# A helical minibinder against a Micromonospora helix-turn-helix protein

The target is a helix-turn-helix protein from Micromonospora, or possibly one domain of it.

Target sequence: MNAFDRLINPAWPNPTDGPAQRARAIARMYRTHLRAQNTRLCDQADEVAAEFGETWMLEREQLVEPEQEVTTAEAAELVHVQPHTIRQWATAKHPEDQSKTLLPRFGRRGKETLYLAGAVLEAALAVRRAQQKRTQSLH

The site is mostly helical. It includes a stretch from the target's Pro19 through Tyr30 to Leu34, a largely hydrophobic patch around Val48 and Phe52 with glutamates alongside, and a more polar region around Arg128 and Gln132. The starting binder has 88 residues and meets the site with helices 1, 3 and 4.

Starting binder: SEAEERAFRGVVEAFLRFVRALENDPPEVRDERFREFVRALEELSRRASGDSRRAFDLFAGAAYEFRPYVSEEVVEEFIEAYERAASS

Modelled complex:
Amino acid sequence: MNAFDRLINPAWPNPTDGPAQRARAIARMYRTHLRAQNTRLCDQADEVAAEFGETWMLEREQLVEPEQEVTTAEAAELVHVQPHTIRQWATAKHPEDQSKTLLPRFGRRGKETLYLAGAVLEAALAVRRAQQKRTQSLH
Amino acid sequence: SEAEERAFRGVVEAFLRFVRALENDPPEVRDERFREFVRALEELSRRASGDSRRAFDLFAGAAYEFRPYVSEEVVEEFIEAYERAASS
């Protein structure tokens, strides 16, 4: 598997997580993206989740503003990858635009690199789109 | 529109049922719930515009994450449905 394929296929951070745990984590990550795009649609999704008794989707620990500054570890938790994957994204070229870094650094706090949470979310989306295009080209 | 909103809510409902099936149900039920989710996505894709189109793209992306948990036949059906919806 080449470096690009490794870039777009990051390992799940907790290999003992079962399918439902991973699905719920993924759902909450995508909810965060939806909220950033359109709070009204996110409210509708939340209403359906509440009607179904799926309160895990509504947990407040997952509140993230795009302007929020996050460390490598926090970024990894936000998008369900390992910290080394975040560092890899920070040096990788964007799959859709080779003139751009996939995940631009925002700043530093002491020895810690800081990223904008919105940039981390967008990088994760770009990786997912690249996975999808890769899979479609093999069919 | 009302049809667009119903279609979006249908996608969310089907998604939540699929997540429950991953936790509680055997593989053939998981496959059926995933097919229902794909059909709901197709319905949304026929009606979606603007923000609903972006929501469709997000949920289709989420569906790709679940490929390891359903049969290859169901994955192939999803890829074909998504290609139809994305090219329309």
């Amino acid at each position: 598997m080449n470096a690009f394929d490794r870039l777009i296929n990051p390992a799940w951070p907790n290999p003992t997580d079962g399918p439902a745990q991973r699905a719920r984590a993924i759902a909450r990550m995508y909810r965060t993206h939806l909220r950033a795009q359109n709070t009204r649609l996110c409210d509708q999704a939340d209403e359906v989740a509440a009607e179904f008794g799926e309160t895990w989707m509504l947990e407040r620990e997952q509140l993230v503003e795009p302007e929020q500054e996050v460390t490598t570890a926090e970024a990894a938790e936000l998008v369900h990858v390992q910290p080394h994957t975040i560092r890899q994204w920070a040096t990788a070229k964007h799959p859709e635009d080779q003139s751009k870094t996939l995940l631009p650094r925002f700043g530093r706090r002491g020895k810690e690199t800081l990223y904008l949470a919105g940039a981390v979310l967008e990088a994760a989306l770009a990786v997912r789109r690249a996975q999808q295009k890769r899979t479609q080209s093999l069919h | 529109s009302e049809a667009e909103e119903r279609a979006f809510r249908g996608v969310v409902e089907a998604f939540l049922r699929f997540v429950r099936a991953l936790e509680n149900d055997p593989p053939e039920v998981r496959d059926e719930r995933f097919r229902e989710f794909v059909r709901a996505l197709e319905e949304l894709s026929r009606r979606a515009s603007g923000d609903s189109r972006r929501a469709f793209d997000l949920f289709a992306g989420a569906a790709y994450e679940f490929r390891p948990y359903v049969s290859e036949e169901v994955v192939e059906e999803f890829i074909e449905a998504y290609e139809r919806a994305a090219s329309s």

All structures and effects described here come from modelling, and none has been checked by experiment.

## Asp51Glu and Ser52Asn

Swapping Asp51Glu and Ser52Asn on helix 3 leaves predicted binding about the same. The binder's Asp51 hydrogen-bonds to the target's Asn38, whereas the longer glutamate finds no steady partner. Position 52 only grazes the target's Leu41 either way. The hydrogen bond appears dispensable, and the starting design stays.

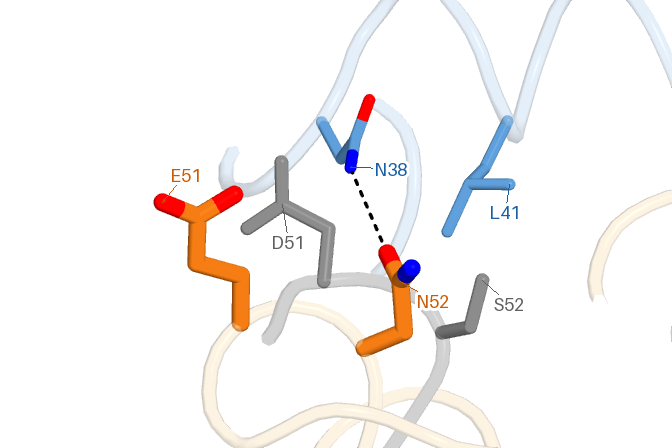
Asp51Glu and Ser52Asn beside the target's Asn38 and Leu41, with old side chains gray, new ones orange and target residues blue. Throughout, dashed lines are the polar contacts of just the one model drawn; the text follows the consensus of the predictions, so the two can differ.

## Phe8Leu and Gly61Tyr

Together, Phe8Leu and Gly61Tyr bring a large predicted loss, and the binder can no longer be placed reliably. Its Phe8 originally rests on the target's Leu41, Gln44 and Ala45, while Gly61 skims the target's Tyr30. Leucine may underfill the first site, or tyrosine may crowd the second; the pair cannot separate these explanations.

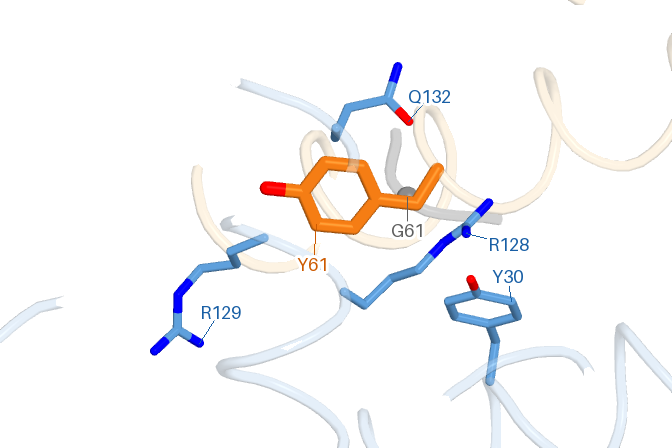
Gly61Tyr with the target's Tyr30, Arg128, Arg129 and Gln132.

## Ala62Ser

The calculation strongly disfavors Ala62Ser on helix 3. Both side chains lie against the target's Tyr30. Elsewhere, the binder's Glu13 comes close to the like-charged Glu51 of the target, but the contacts do not clearly explain so large a loss.

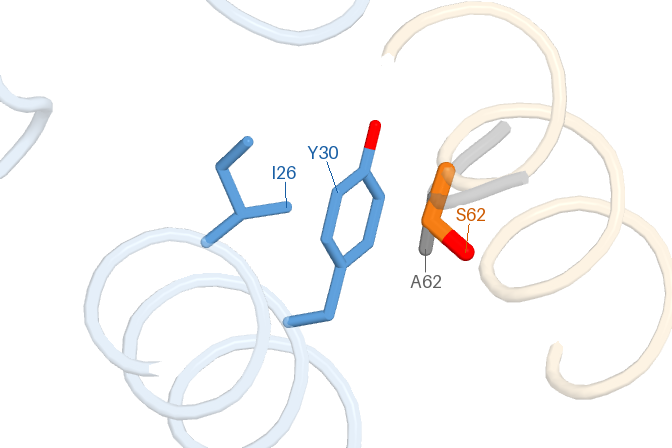
Ala62Ser with the target's Ile26 and Tyr30.

## Leu58Trp

With Leu58Trp, the modelled interaction gets much weaker. Leucine on helix 3 nestles among the target's Tyr30, His33, Leu34 and Leu125. Tryptophan gives up His33 and Leu125 and reaches Gln37, while the binder's Tyr64 and Tyr82 stop packing against the target's Gln132. The bulky ring probably fits poorly and shifts the binder.

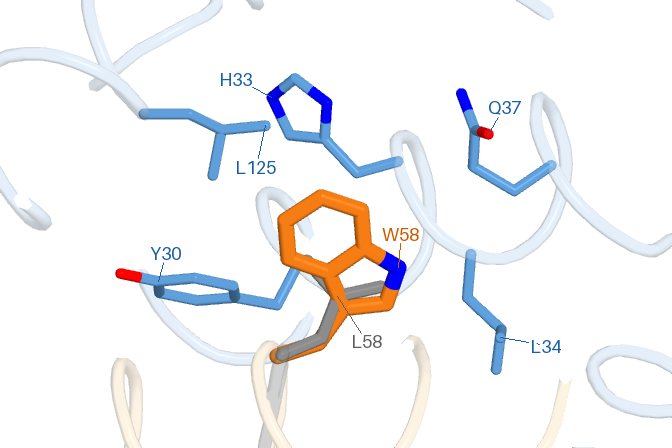
Leu58Trp with the target's Tyr30, His33, Leu34, Gln37 and Leu125.

## Val12Ile

Val12Ile on helix 1 makes no appreciable difference to the prediction. Both branched side chains touch the target's Ala45 and Val48, so the extra carbon seems to fit without adding anything. Valine stays.

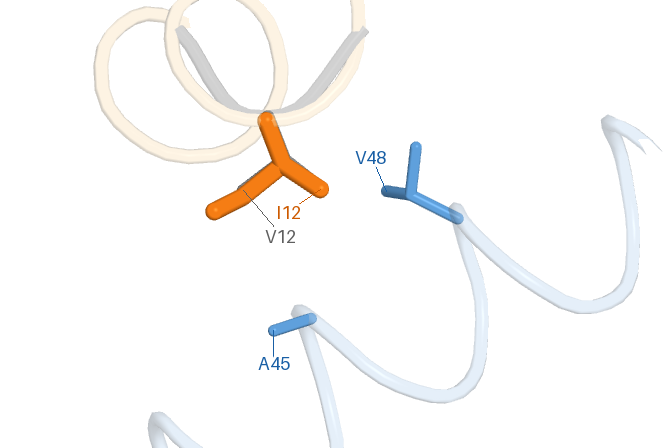
Val12Ile with the target's Ala45 and Val48.

## Phe8Trp and Arg20Ala

The combination of Phe8Trp and Arg20Ala is about neutral by the model. Tryptophan keeps phenylalanine's contacts, reaches the target's Leu34 and hydrogen-bonds to the backbone of its Leu41. Alanine gives up arginine's salt bridge to the target's Glu54 and hydrogen bond to the Phe52 backbone. A gain and a loss may cancel, or both may be minor. Neither swap is kept.

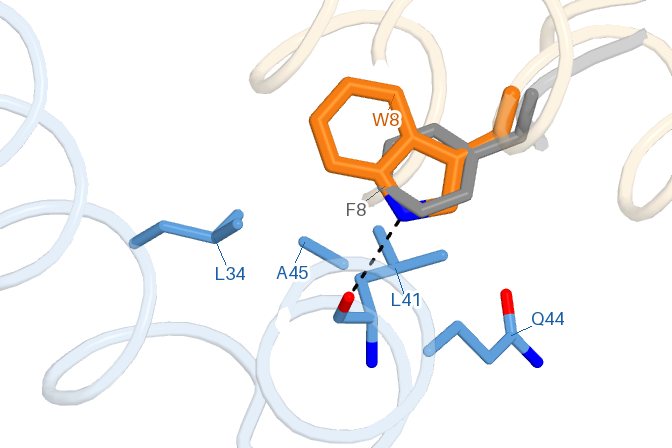
Phe8Trp with the target's Leu34, Leu41, Gln44 and Ala45.

## Leu22Tyr and Tyr64Asn

Leu22Tyr with Tyr64Asn is predicted to diminish binding. On helix 1, tyrosine retains leucine's contacts with the target's Pro19 and Ala20 and adds Ala23. On helix 3, the shorter asparagine keeps the target's Gln132 but loses Thr135. Removing that aromatic surface may be costly, though either swap could be responsible.

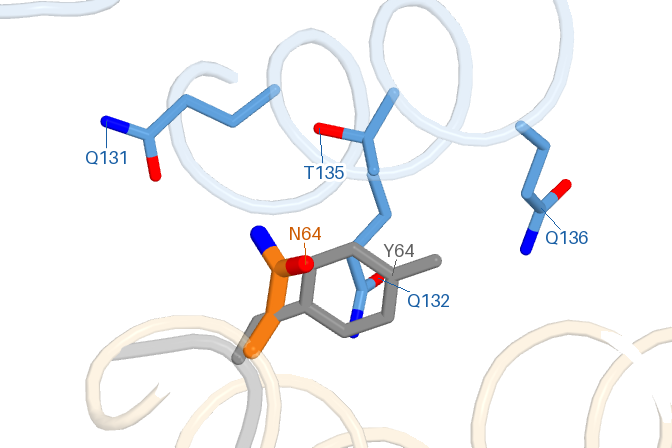
Tyr64Asn with the target's Gln131, Gln132, Thr135 and Gln136.

## Leu16Asn

Leu16Asn makes the binder far less likely to bind, by the model, and no dependable complex emerges. Leucine on helix 1 sits against the target's Val48, Ala49, Phe52 and Glu54. Burying an amide in this largely nonpolar patch would probably cost it its hydrogen bonds to water with little in return.

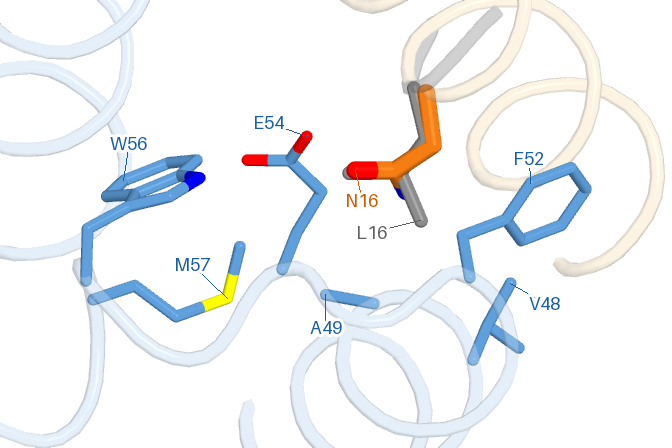
Leu16Asn with the target's Val48, Ala49, Phe52, Glu54, Trp56 and Met57.

## Val12Ser and Val19Trp

A large predicted loss follows Val12Ser and Val19Trp, both on helix 1. Serine keeps the target's Val48 but loses Ala45. Tryptophan spreads beyond valine's partner, the target's Ala23, to Ala20, Arg24, Glu54 and Trp56. Touching more residues need not mean fitting better: crowding at 19, lost hydrophobic packing at 12, or both could be at work.

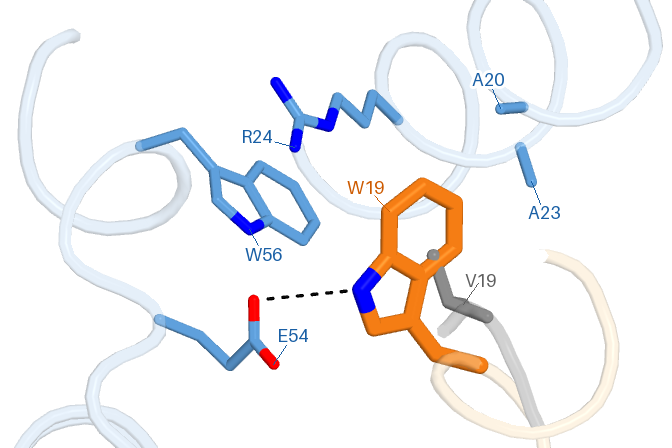
Val19Trp with the target's Ala20, Ala23, Arg24, Glu54 and Trp56.

## Phe15Gln

Phe15Gln on helix 1 is predicted to boost binding. Phenylalanine presses on the target's Ala27, whereas glutamine only brushes Ala27 and Met57. The binder's Val19, Phe59 and Glu65 now pack against the target's Trp56, Leu34 and Tyr30 respectively, although some packing on Arg128 and Gln132 goes. Removing the ring may let the helices settle more comfortably. This becomes the best design so far.

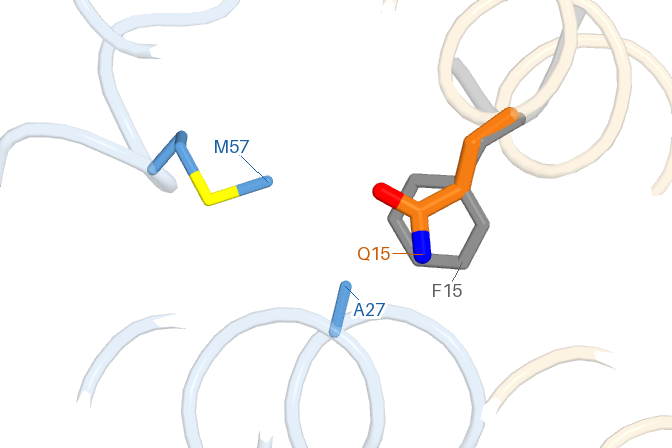
Phe15Gln with the target's Ala27 and Met57.

## Ala62Asp

Added to the Gln15 design, Ala62Asp leaves the modelled interaction essentially unchanged. Aspartate lies against the target's Tyr30, as alanine does. The earlier loss with serine therefore cannot be read as a general ban on polar groups here, although the two backgrounds differ. Alanine stays.

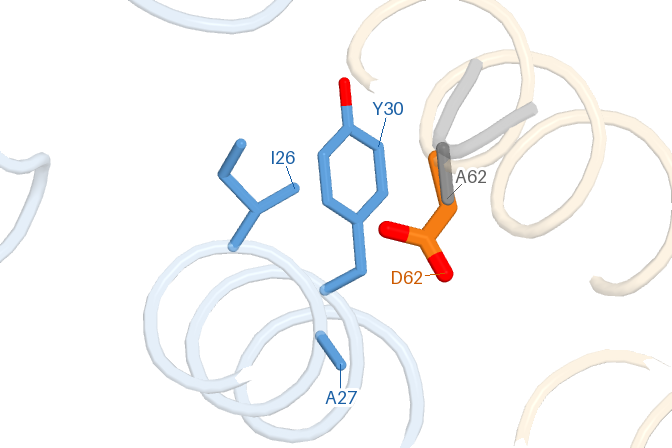
Ala62Asp with the target's Ile26, Ala27 and Tyr30.

## Glu13Trp and Gln15Val

The calculation rates Glu13Trp with Gln15Val about level with the best design so far. Tryptophan touches the target's Val48 and Phe52, just as glutamate does, and valine makes no lasting target contact. This fits the idea that position 15 benefits from shedding its ring more than from glutamine itself. Neither swap is carried forward.

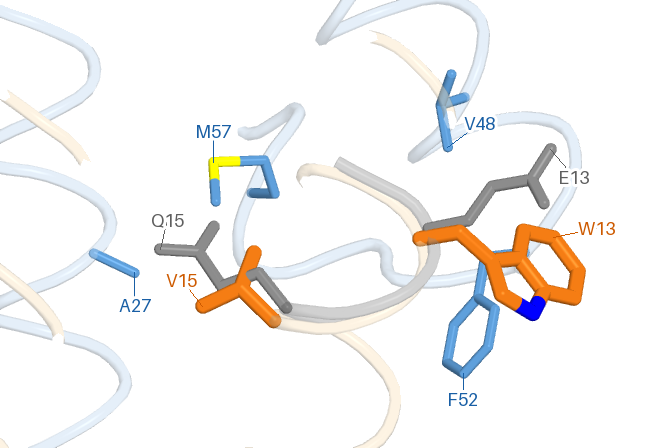
Glu13Trp and Gln15Val with the target's Ala27, Val48, Phe52 and Met57.

## Leu22Asn

Leu22Asn is strongly disfavored by the calculation, which finds no trustworthy binding arrangement. In the best design so far, this leucine covers the target's Ala20. The contact is modest, so the size of the loss suggests that it is an important nonpolar seal or that leucine also supports the binder's own fold.

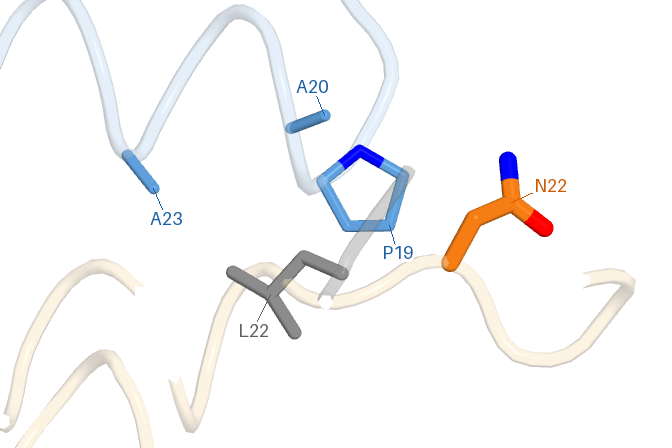
Leu22Asn, overlaid on the earlier design's pose, with the target's Pro19, Ala20 and Ala23.

## Leu16Phe and Glu65Asp

With Leu16Phe and Glu65Asp, the modelled interaction gets stronger. Phenylalanine keeps leucine's contacts with the target's Val48, Ala49, Phe52, Glu54 and Trp56 and extends to Met57. Aspartate on helix 3 still lies against the target's Ile26 and Tyr30, but trades glutamate's salt bridge to Arg128 for a hydrogen bond to Tyr30. Fuller packing, the new bond, or both may account for the gain. The two swaps join Gln15 in the best design so far.

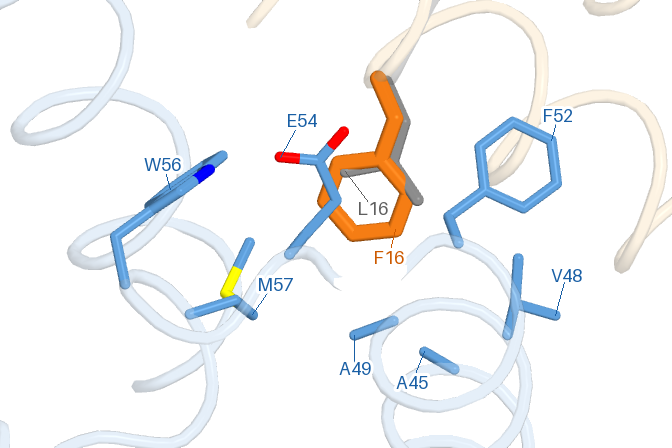
Leu16Phe with the target's Ala45, Val48, Ala49, Phe52, Glu54, Trp56 and Met57.

## Phe8Tyr and Leu58Ile

Pairing Phe8Tyr with Leu58Ile gives a predicted loss. Tyrosine gains a hydrogen bond to the backbone of the target's Leu41 but leaves Ala45. Isoleucine, like tryptophan before it, exchanges the target's Leu125 for Gln37. That shared change suggests leucine's shape matters, though the tyrosine may contribute too. Both are discarded.

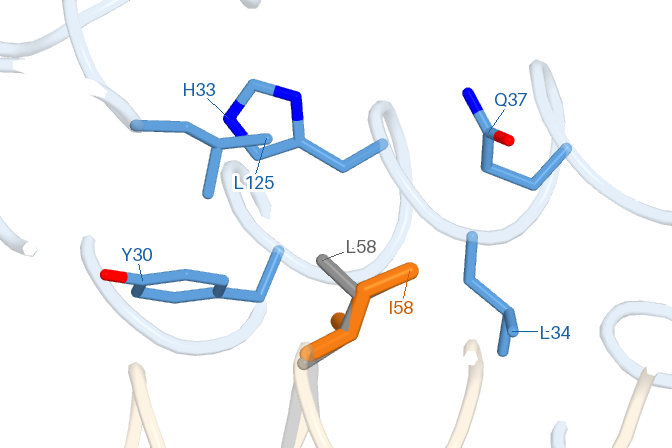
Leu58Ile with the target's Tyr30, His33, Leu34, Gln37 and Leu125.

## Glu5Thr

Glu5Thr has no clear effect on predicted binding. Near the start of helix 1, either side chain only just reaches the target's Gln44, as befits a peripheral position. Glutamate stays.

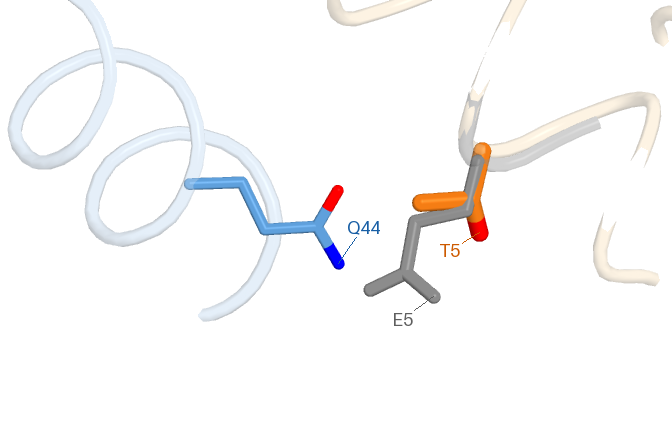
Glu5Thr with the target's Gln44.

## The resulting design

The best design overall carries Phe15Gln, Leu16Phe and Glu65Asp. By the model, it is far more likely to bind than the starting design, and its interface is predicted with confidence.

Final binder: SEAEERAFRGVVEAQFRFVRALENDPPEVRDERFREFVRALEELSRRASGDSRRAFDLFAGAAYDFRPYVSEEVVEEFIEAYERAASS

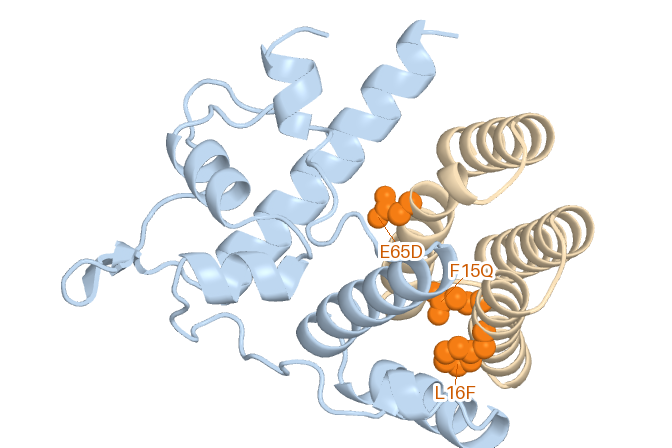
The whole final complex, with the target pale blue, the binder pale orange and the side chains that differ from the start as orange spheres.

## What the predictions favor

On the binder's helix 1, the predictions favor a large hydrophobic residue at 16 against the target's Val48, Phe52 and Trp56, and leucine at 22 over its Ala20. Asparagine is strongly disfavored at both. An aromatic ring at 8 and valine or isoleucine at 12 appear to suit the surface around the target's Ala45, though the losses there come from paired swaps. Position 15 does better with glutamine than phenylalanine.

On helix 3, the predictions favor leucine at 58, among the target's Tyr30, Leu34 and Leu125, and disfavor tryptophan there. Aspartate at 65, tested only alongside Phe16, offers the target's Tyr30 a hydrogen bond, and Tyr64 lies along its Arg128 to Thr135 stretch. Position 62 accepts alanine or aspartate, while serine fares poorly. Bulky rings at 19 and 61 warrant caution, although neither was tested alone. Polar positions such as 5, 13 and 51 appear more forgiving than the hydrophobic contacts that carry the interface.